Mutational analysis of a minibinder against a BACK domain-containing protein

Target, a BPM/SPOP BACK domain-containing protein from the BOP clade: MVATNLALAEQHRCHQLKEACFKFLIDSPSNIESMVESDGYEHLKTSCPSVLNELAARLLPHETKAAKQITMALSVPP

Starting binder, 78 residues: MSKLLEILAKHLGKETAEKLIEEAEKSAKGRRALKIFDKYAEESEEDFGKSTVAAFAFAIFMATGNKRILREVLRKIR

The two are predicted to dock like this:
């Protein structure tokens, strides 16, 4: 559902859909839990892994420095 | 005690906070994340709220694959 929409948004470069998906996920921890446990998550992980790095960064209040450091340090695949 | 552990315990309880840190120490990527988030906690404690706790837990999940600890954390900060 959201994992599938996020993969489609990334693959089709649909910026507005991608931002809506991120907002949905960030608004509630339950949404993140549901995404990770969904059927679509494995597809998202294999086809668009950099999106997961972006999600981690967006959960941080200071998106500029801390997000970049965490993305680089975790070496979460782009 | 480390500042990161203190803040995590405030949001998650001591037991869950310790589990998350223990999980982070199992891998090089997790230990790197631990170091960066610990520095962030010391520099910007007032910005280290629920979304930052979620970011840390998600980063550890991506480093280790452990969905169980991620689920536990997300449910506690709901």
């Amino acid at each position: 559902m959201v994992a599938t929409n996020l993969a489609l948004a990334e693959q089709h470069r649909c910026h507005q859909l991608k931002e809506a998906c991120f907002k949905f996920l960030i608004d509630s921890p339950s949404n993140i839990e549901s995404m990770v446990e969904s059927d679509g998550y494995e597809h998202l992980k294999t086809s668009c892994p950099s999106v997961l790095n972006e999600l981690a960064a967006r959960l941080l209040p200071h998106e500029t420095k801390a997000a970049k450091q965490i993305t680089m340090a975790l070496s979460v695949p782009p | 005690m480390s500042k990161l552990l203190e803040i995590l315990a405030k949001h998650l309880g001591k037991e869950t906070a310790e589990k998350l840190i223990e999980e982070a120490e199992k891998s090089a990527k997790g230990r790197r994340a631990l170091k960066i988030f610990d520095k962030y906690a010391e520099e910007s404690e007032e910005d280290f709220g629920k979304s930052t706790v979620a970011a840390f837990a998600f980063a550890i999940f991506m480093a280790t694959g452990n969905k169980r600890i991620l689920r536990e954390v997300l449910r506690k900060i709901r």

The site is a largely helical, hydrophobic target surface that includes Ile32, Val36, Leu52, Leu59, Leu60, Ile70 and Leu74, alongside the acidic Glu33 and Glu37. The binder meets it with helices 3, 4 and 5. All structures and outcomes here are computed, and none is measured. Each variant is built on and compared with the incumbent, the best design so far.

The first variant, p.Lys29Met/p.Arg78Phe, replaces binder residues that graze target Leu74 and target Pro29 and Ser30, respectively. Together, the mutations are predicted to loosen binding greatly. No reliable complex emerges. Exchanging peripheral charges for hydrophobic groups may be costly, but the two effects cannot be separated.

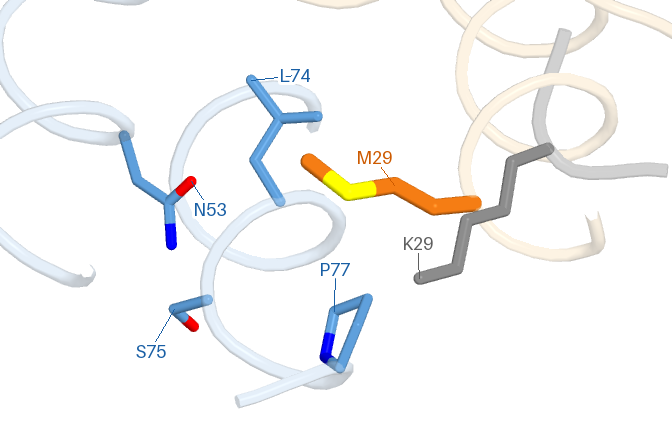
Binder p.Lys29Met near target Asn53, Leu74, Ser75 and Pro77, with the old side chain gray, the new one orange and target residues blue. Only one of the repeated predictions is pictured each time, with dashes for its possible hydrogen bonds; the text counts only contacts that most of the models share.

In p.Ser51Arg/p.Thr52Pro, both on helix 4, the original serine hydrogen-bonds to the backbone of target Leu59 and the threonine contacts target Leu60. Predicted binding goes up, and the variant becomes the incumbent. Binder Arg51 reaches target Ile26 and hydrogen-bonds to the backbone of target Arg58, while binder Pro52 keeps the Leu60 contact. Binder Lys29 also gains a hydrogen bond to the backbone of target Leu74. Arginine's reach and proline's rigidity near the helix start could each contribute.

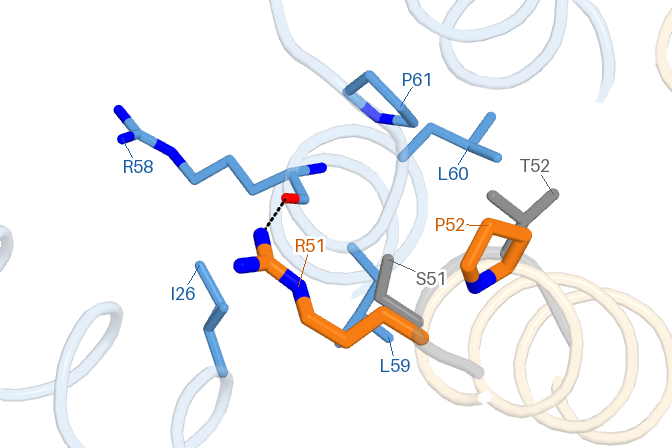
Binder p.Ser51Arg/p.Thr52Pro near target Ile26, Arg58, Leu59 and Leu60.

The mutation p.Ala55Thr alters a helix 4 residue lying against target Leu59 and Leu60. Its computed effect on binding is strongly unfavorable. The model finds no dependable arrangement, suggesting that a branched, polar side chain does not fit this snug hydrophobic spot.

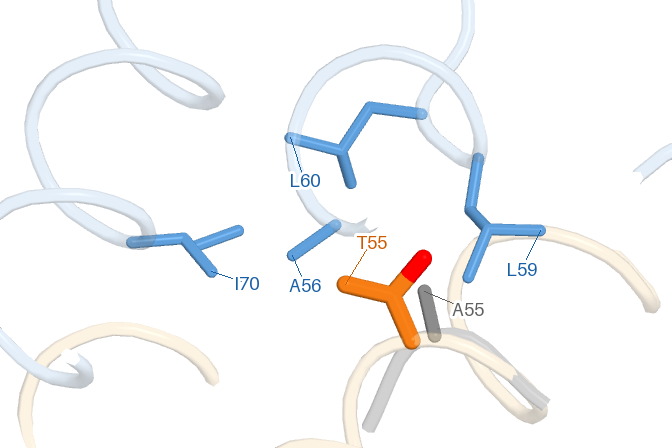
Binder p.Ala55Thr near target Ala56, Leu59, Leu60 and Ile70.

Also on helix 4, p.Phe61Asp removes a ring that rests on target Val36 and Tyr41. The modelled complex is likely looser than the incumbent's. The aspartate hydrogen-bonds to target Tyr41 and forms a salt bridge with target Lys45, but binder Phe58 loses target Leu52 and Ala56. The polar contacts apparently do not repay the lost packing.

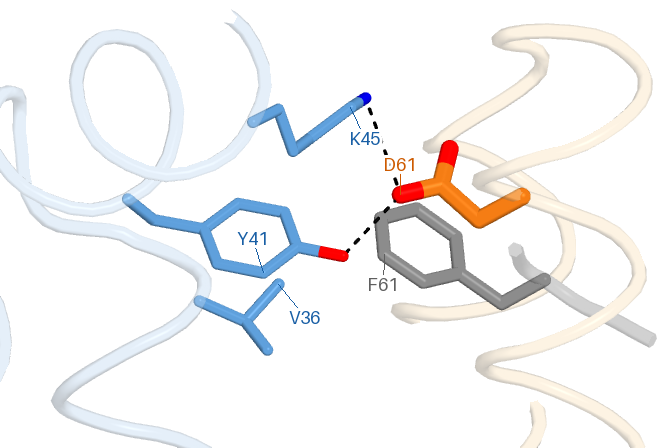
Binder p.Phe61Asp near target Val36, Tyr41 and Lys45.

The variant p.Tyr40Leu/p.Arg78Asn changes a helix 3 tyrosine touching target Leu60 and Ala66, and the terminal arginine, now paired with target Glu33. Per the model, it probably leaves recognition of the target intact, and the incumbent stays. The leucine keeps only Ala66, and the asparagine brushes target Ser28, Pro29 and Ser30. Neither the ring nor this salt bridge seems essential, although opposing effects could cancel.

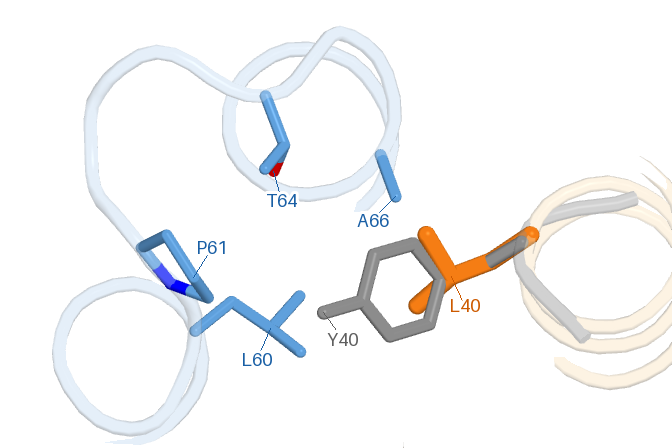
Binder p.Tyr40Leu near target Leu60, Pro61, Thr64 and Ala66.

With p.Phe61Lys, the ring against target Val36 and Tyr41 gives way to a positive side chain. The predicted outcome is a large loss of affinity. No credible complex is obtained. Lysine presumably sacrifices the ring's fit and may also be repelled by target Lys45.

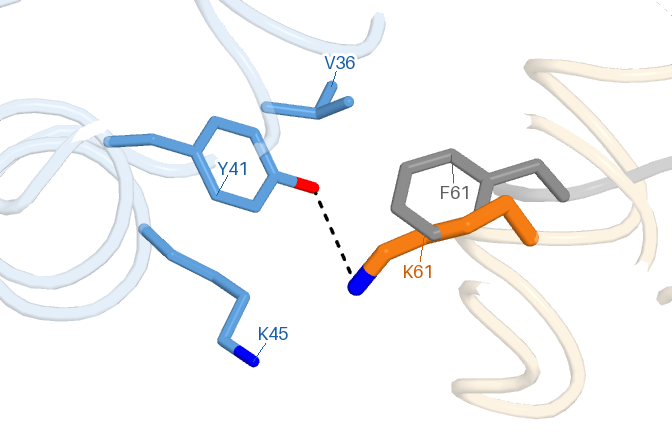
Binder p.Phe61Lys near target Val36, Tyr41 and Lys45.

The mutation p.Lys29Glu reverses the charge of a helix 3 residue that hydrogen-bonds to the backbone of target Leu74 and Val76. Engineered into the incumbent, it loosens predicted binding. The glutamate makes no lasting target contact, probably because it cannot donate hydrogen bonds to backbone carbonyls. Methionine, tried earlier as part of a pair, cannot do so either.

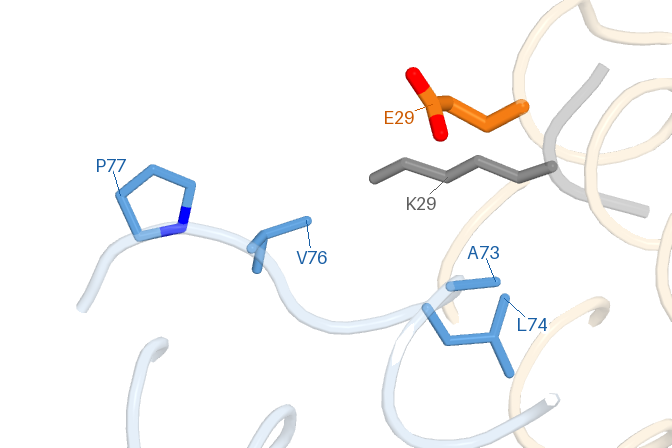
Binder p.Lys29Glu near target Ala73, Leu74, Val76 and Pro77.

On helix 5, p.Arg71Leu replaces an arginine that forms a salt bridge with target Glu37. Computed binding stays about the same, and the mutation is not kept. The leucine lies against target Glu33 and Glu37, so nonpolar contact with their side-chain carbons may substitute for the charge pair.

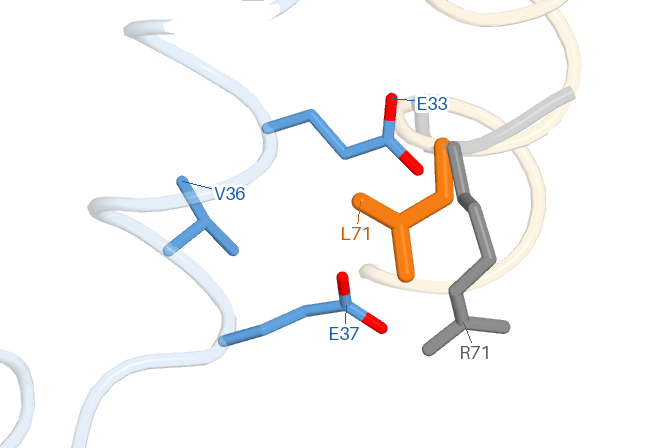
Binder p.Arg71Leu near target Glu33, Val36 and Glu37.

In p.Arg32Lys/p.Arg78Leu, the first arginine, on helix 3, just reaches target Ala73, and the second pairs with target Glu33. The prediction for binding is strongly unfavorable. The binder has no trustworthy placement. Since position 78 tolerated asparagine in another pair, losing its salt bridge is an unlikely sole cause; either new side chain could be responsible.

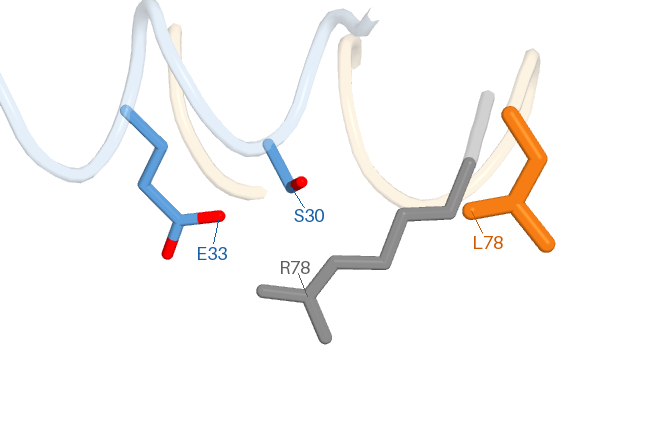
Binder p.Arg78Leu near target Ser30 and Glu33.

The mutation p.Phe37Leu shrinks a helix 3 residue that spans target Leu60 and Ile70. The resulting complex is predicted to be looser than the incumbent's. Leucine retains only Ile70, and binder Ile36 loses target Ala66. Bridging this hydrophobic patch seems to require the broad ring.

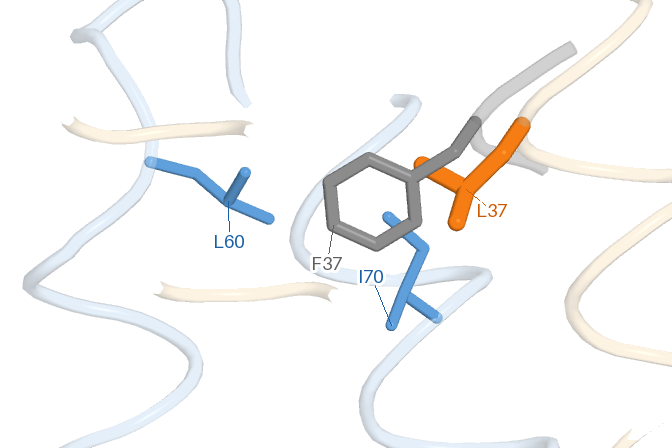
Binder p.Phe37Leu near target Leu60 and Ile70.

The variant p.Met62Glu puts an acid on helix 4, where methionine contacts target Leu52 and Leu74. According to the model, it probably enhances recognition, and it becomes the incumbent. The glutamate still touches target Leu52 and adds a hydrogen bond to target Tyr41. It likely suits this spot because its carbons preserve some packing while its carboxylate finds a polar partner.

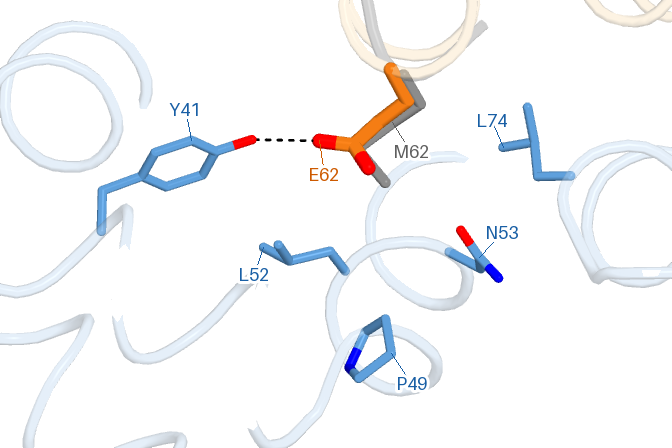
Binder p.Met62Glu near target Tyr41, Leu52 and Leu74.

With p.Phe37Met, a flexible chain replaces the ring against target Leu60 and Ile70. A large loss of affinity is predicted. Methionine only skims Ile70, and binder Ile36 again loses target Ala66. As with leucine, hydrophobicity without the ring's shape appears insufficient.

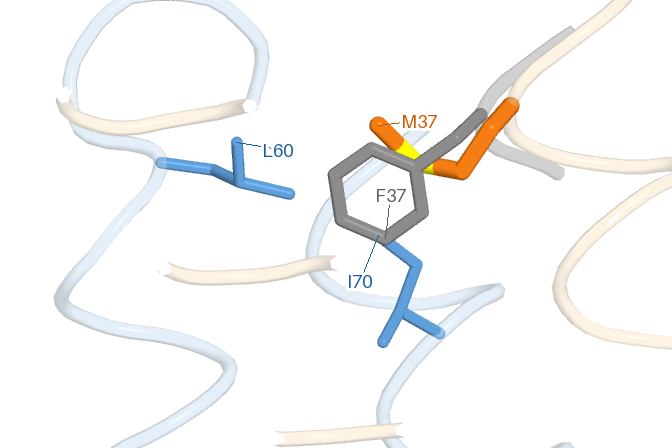
Binder p.Phe37Met near target Leu60 and Ile70.

The variant p.Arg32Tyr/p.Arg75Ser removes one arginine at the fringe of target Ala73 and another, on helix 5, that packs and pairs with target Glu33. These mutations greatly loosen modelled binding. No convincing complex forms. The lost salt bridge may matter, but both pairs that alter binder Arg32 fare badly, which its slight target contact does not explain.

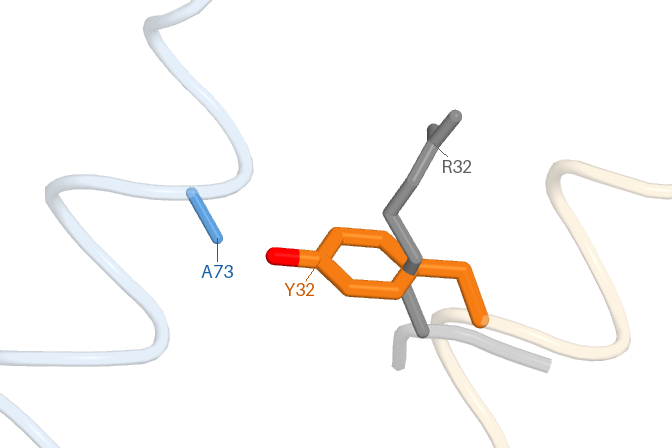
Binder p.Arg32Tyr near target Ala73.

The mutation p.Phe61Tyr adds a hydroxyl to the ring contacting target Val36 and Tyr41. Predicted binding falls steeply. The model cannot place the binder with confidence. Taken with aspartate and lysine, this suggests that the position needs a closely fitting, fully nonpolar side chain.

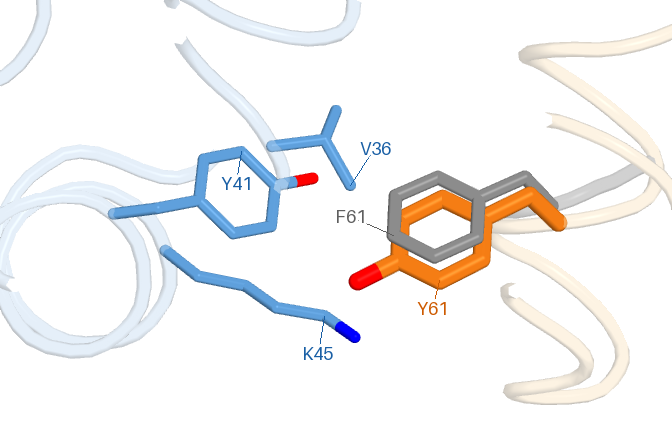
Binder p.Phe61Tyr near target Val36, Tyr41 and Lys45.

On helix 3, p.Ile36Met changes a residue nestled against target Ala66, Gln69 and Ile70. The computed effect on binding is strongly unfavorable. Methionine keeps only Gln69, and binder Ala59 loses target Ile70. The compact, branched isoleucine probably fills this surface better than a linear chain.

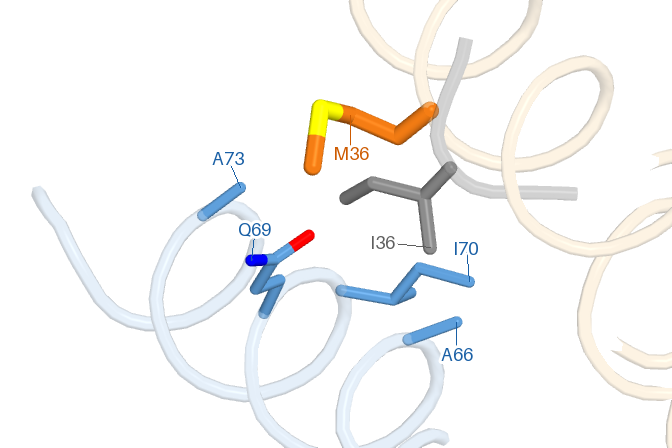
Binder p.Ile36Met near target Ala66, Gln69, Ile70 and Ala73.

The mutation p.Lys39Glu reverses the charge of a helix 3 residue with no persistent target contact. The modelled complex is likely tighter, and the variant becomes the incumbent. The glutamate lightly touches target Lys65 and Gln69, and binder Lys67 gains contact with target Glu37. Relief of repulsion from target Lys65 is a plausible reason, although no salt bridge to it appears.

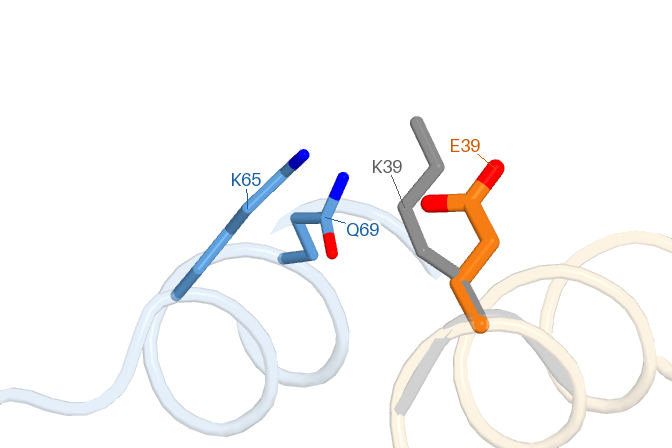
Binder p.Lys39Glu near target Lys65 and Gln69.

The best design carries p.Lys39Glu/p.Ser51Arg/p.Thr52Pro/p.Met62Glu. It is predicted to bind far better than the starting design, through a confidently modelled interface in which binder Arg51 now forms a salt bridge with target Asp27.

Final binder: MSKLLEILAKHLGKETAEKLIEEAEKSAKGRRALKIFDEYAEESEEDFGKRPVAAFAFAIFEATGNKRILREVLRKIR

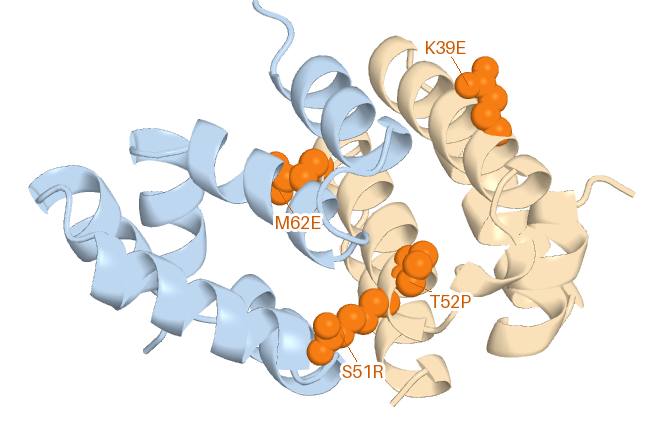
The final complex, with the target pale blue, the binder pale orange and side chains that differ from the start as orange spheres.

The predictions favor a precisely shaped hydrophobic center. It comprises binder Ile36 against target Ala66, Gln69 and Ile70, binder Phe37 across target Leu60 and Ile70, a small binder Ala55 against target Leu59 and Leu60, and binder Phe61 on target Val36 and Tyr41. Even conservative replacements at these positions are best avoided. Binder Phe58 and the helix 5 residues Leu70, Leu74 and Ile77 also supply packing, but are untested.

Around this center, the predictions favor polar residues matched to their neighbors: binder Glu62 by target Tyr41, binder Glu39 near target Lys65, and lysine over glutamate at binder position 29. Binder Arg51 and Pro52 are supported as a pair. Binder position 71 accepts arginine or leucine, and Leu40 with Asn78 is tolerated. On the weaker evidence of paired mutations, it is prudent to keep binder Arg32 and Arg75 and to avoid hydrophobic residues at position 78.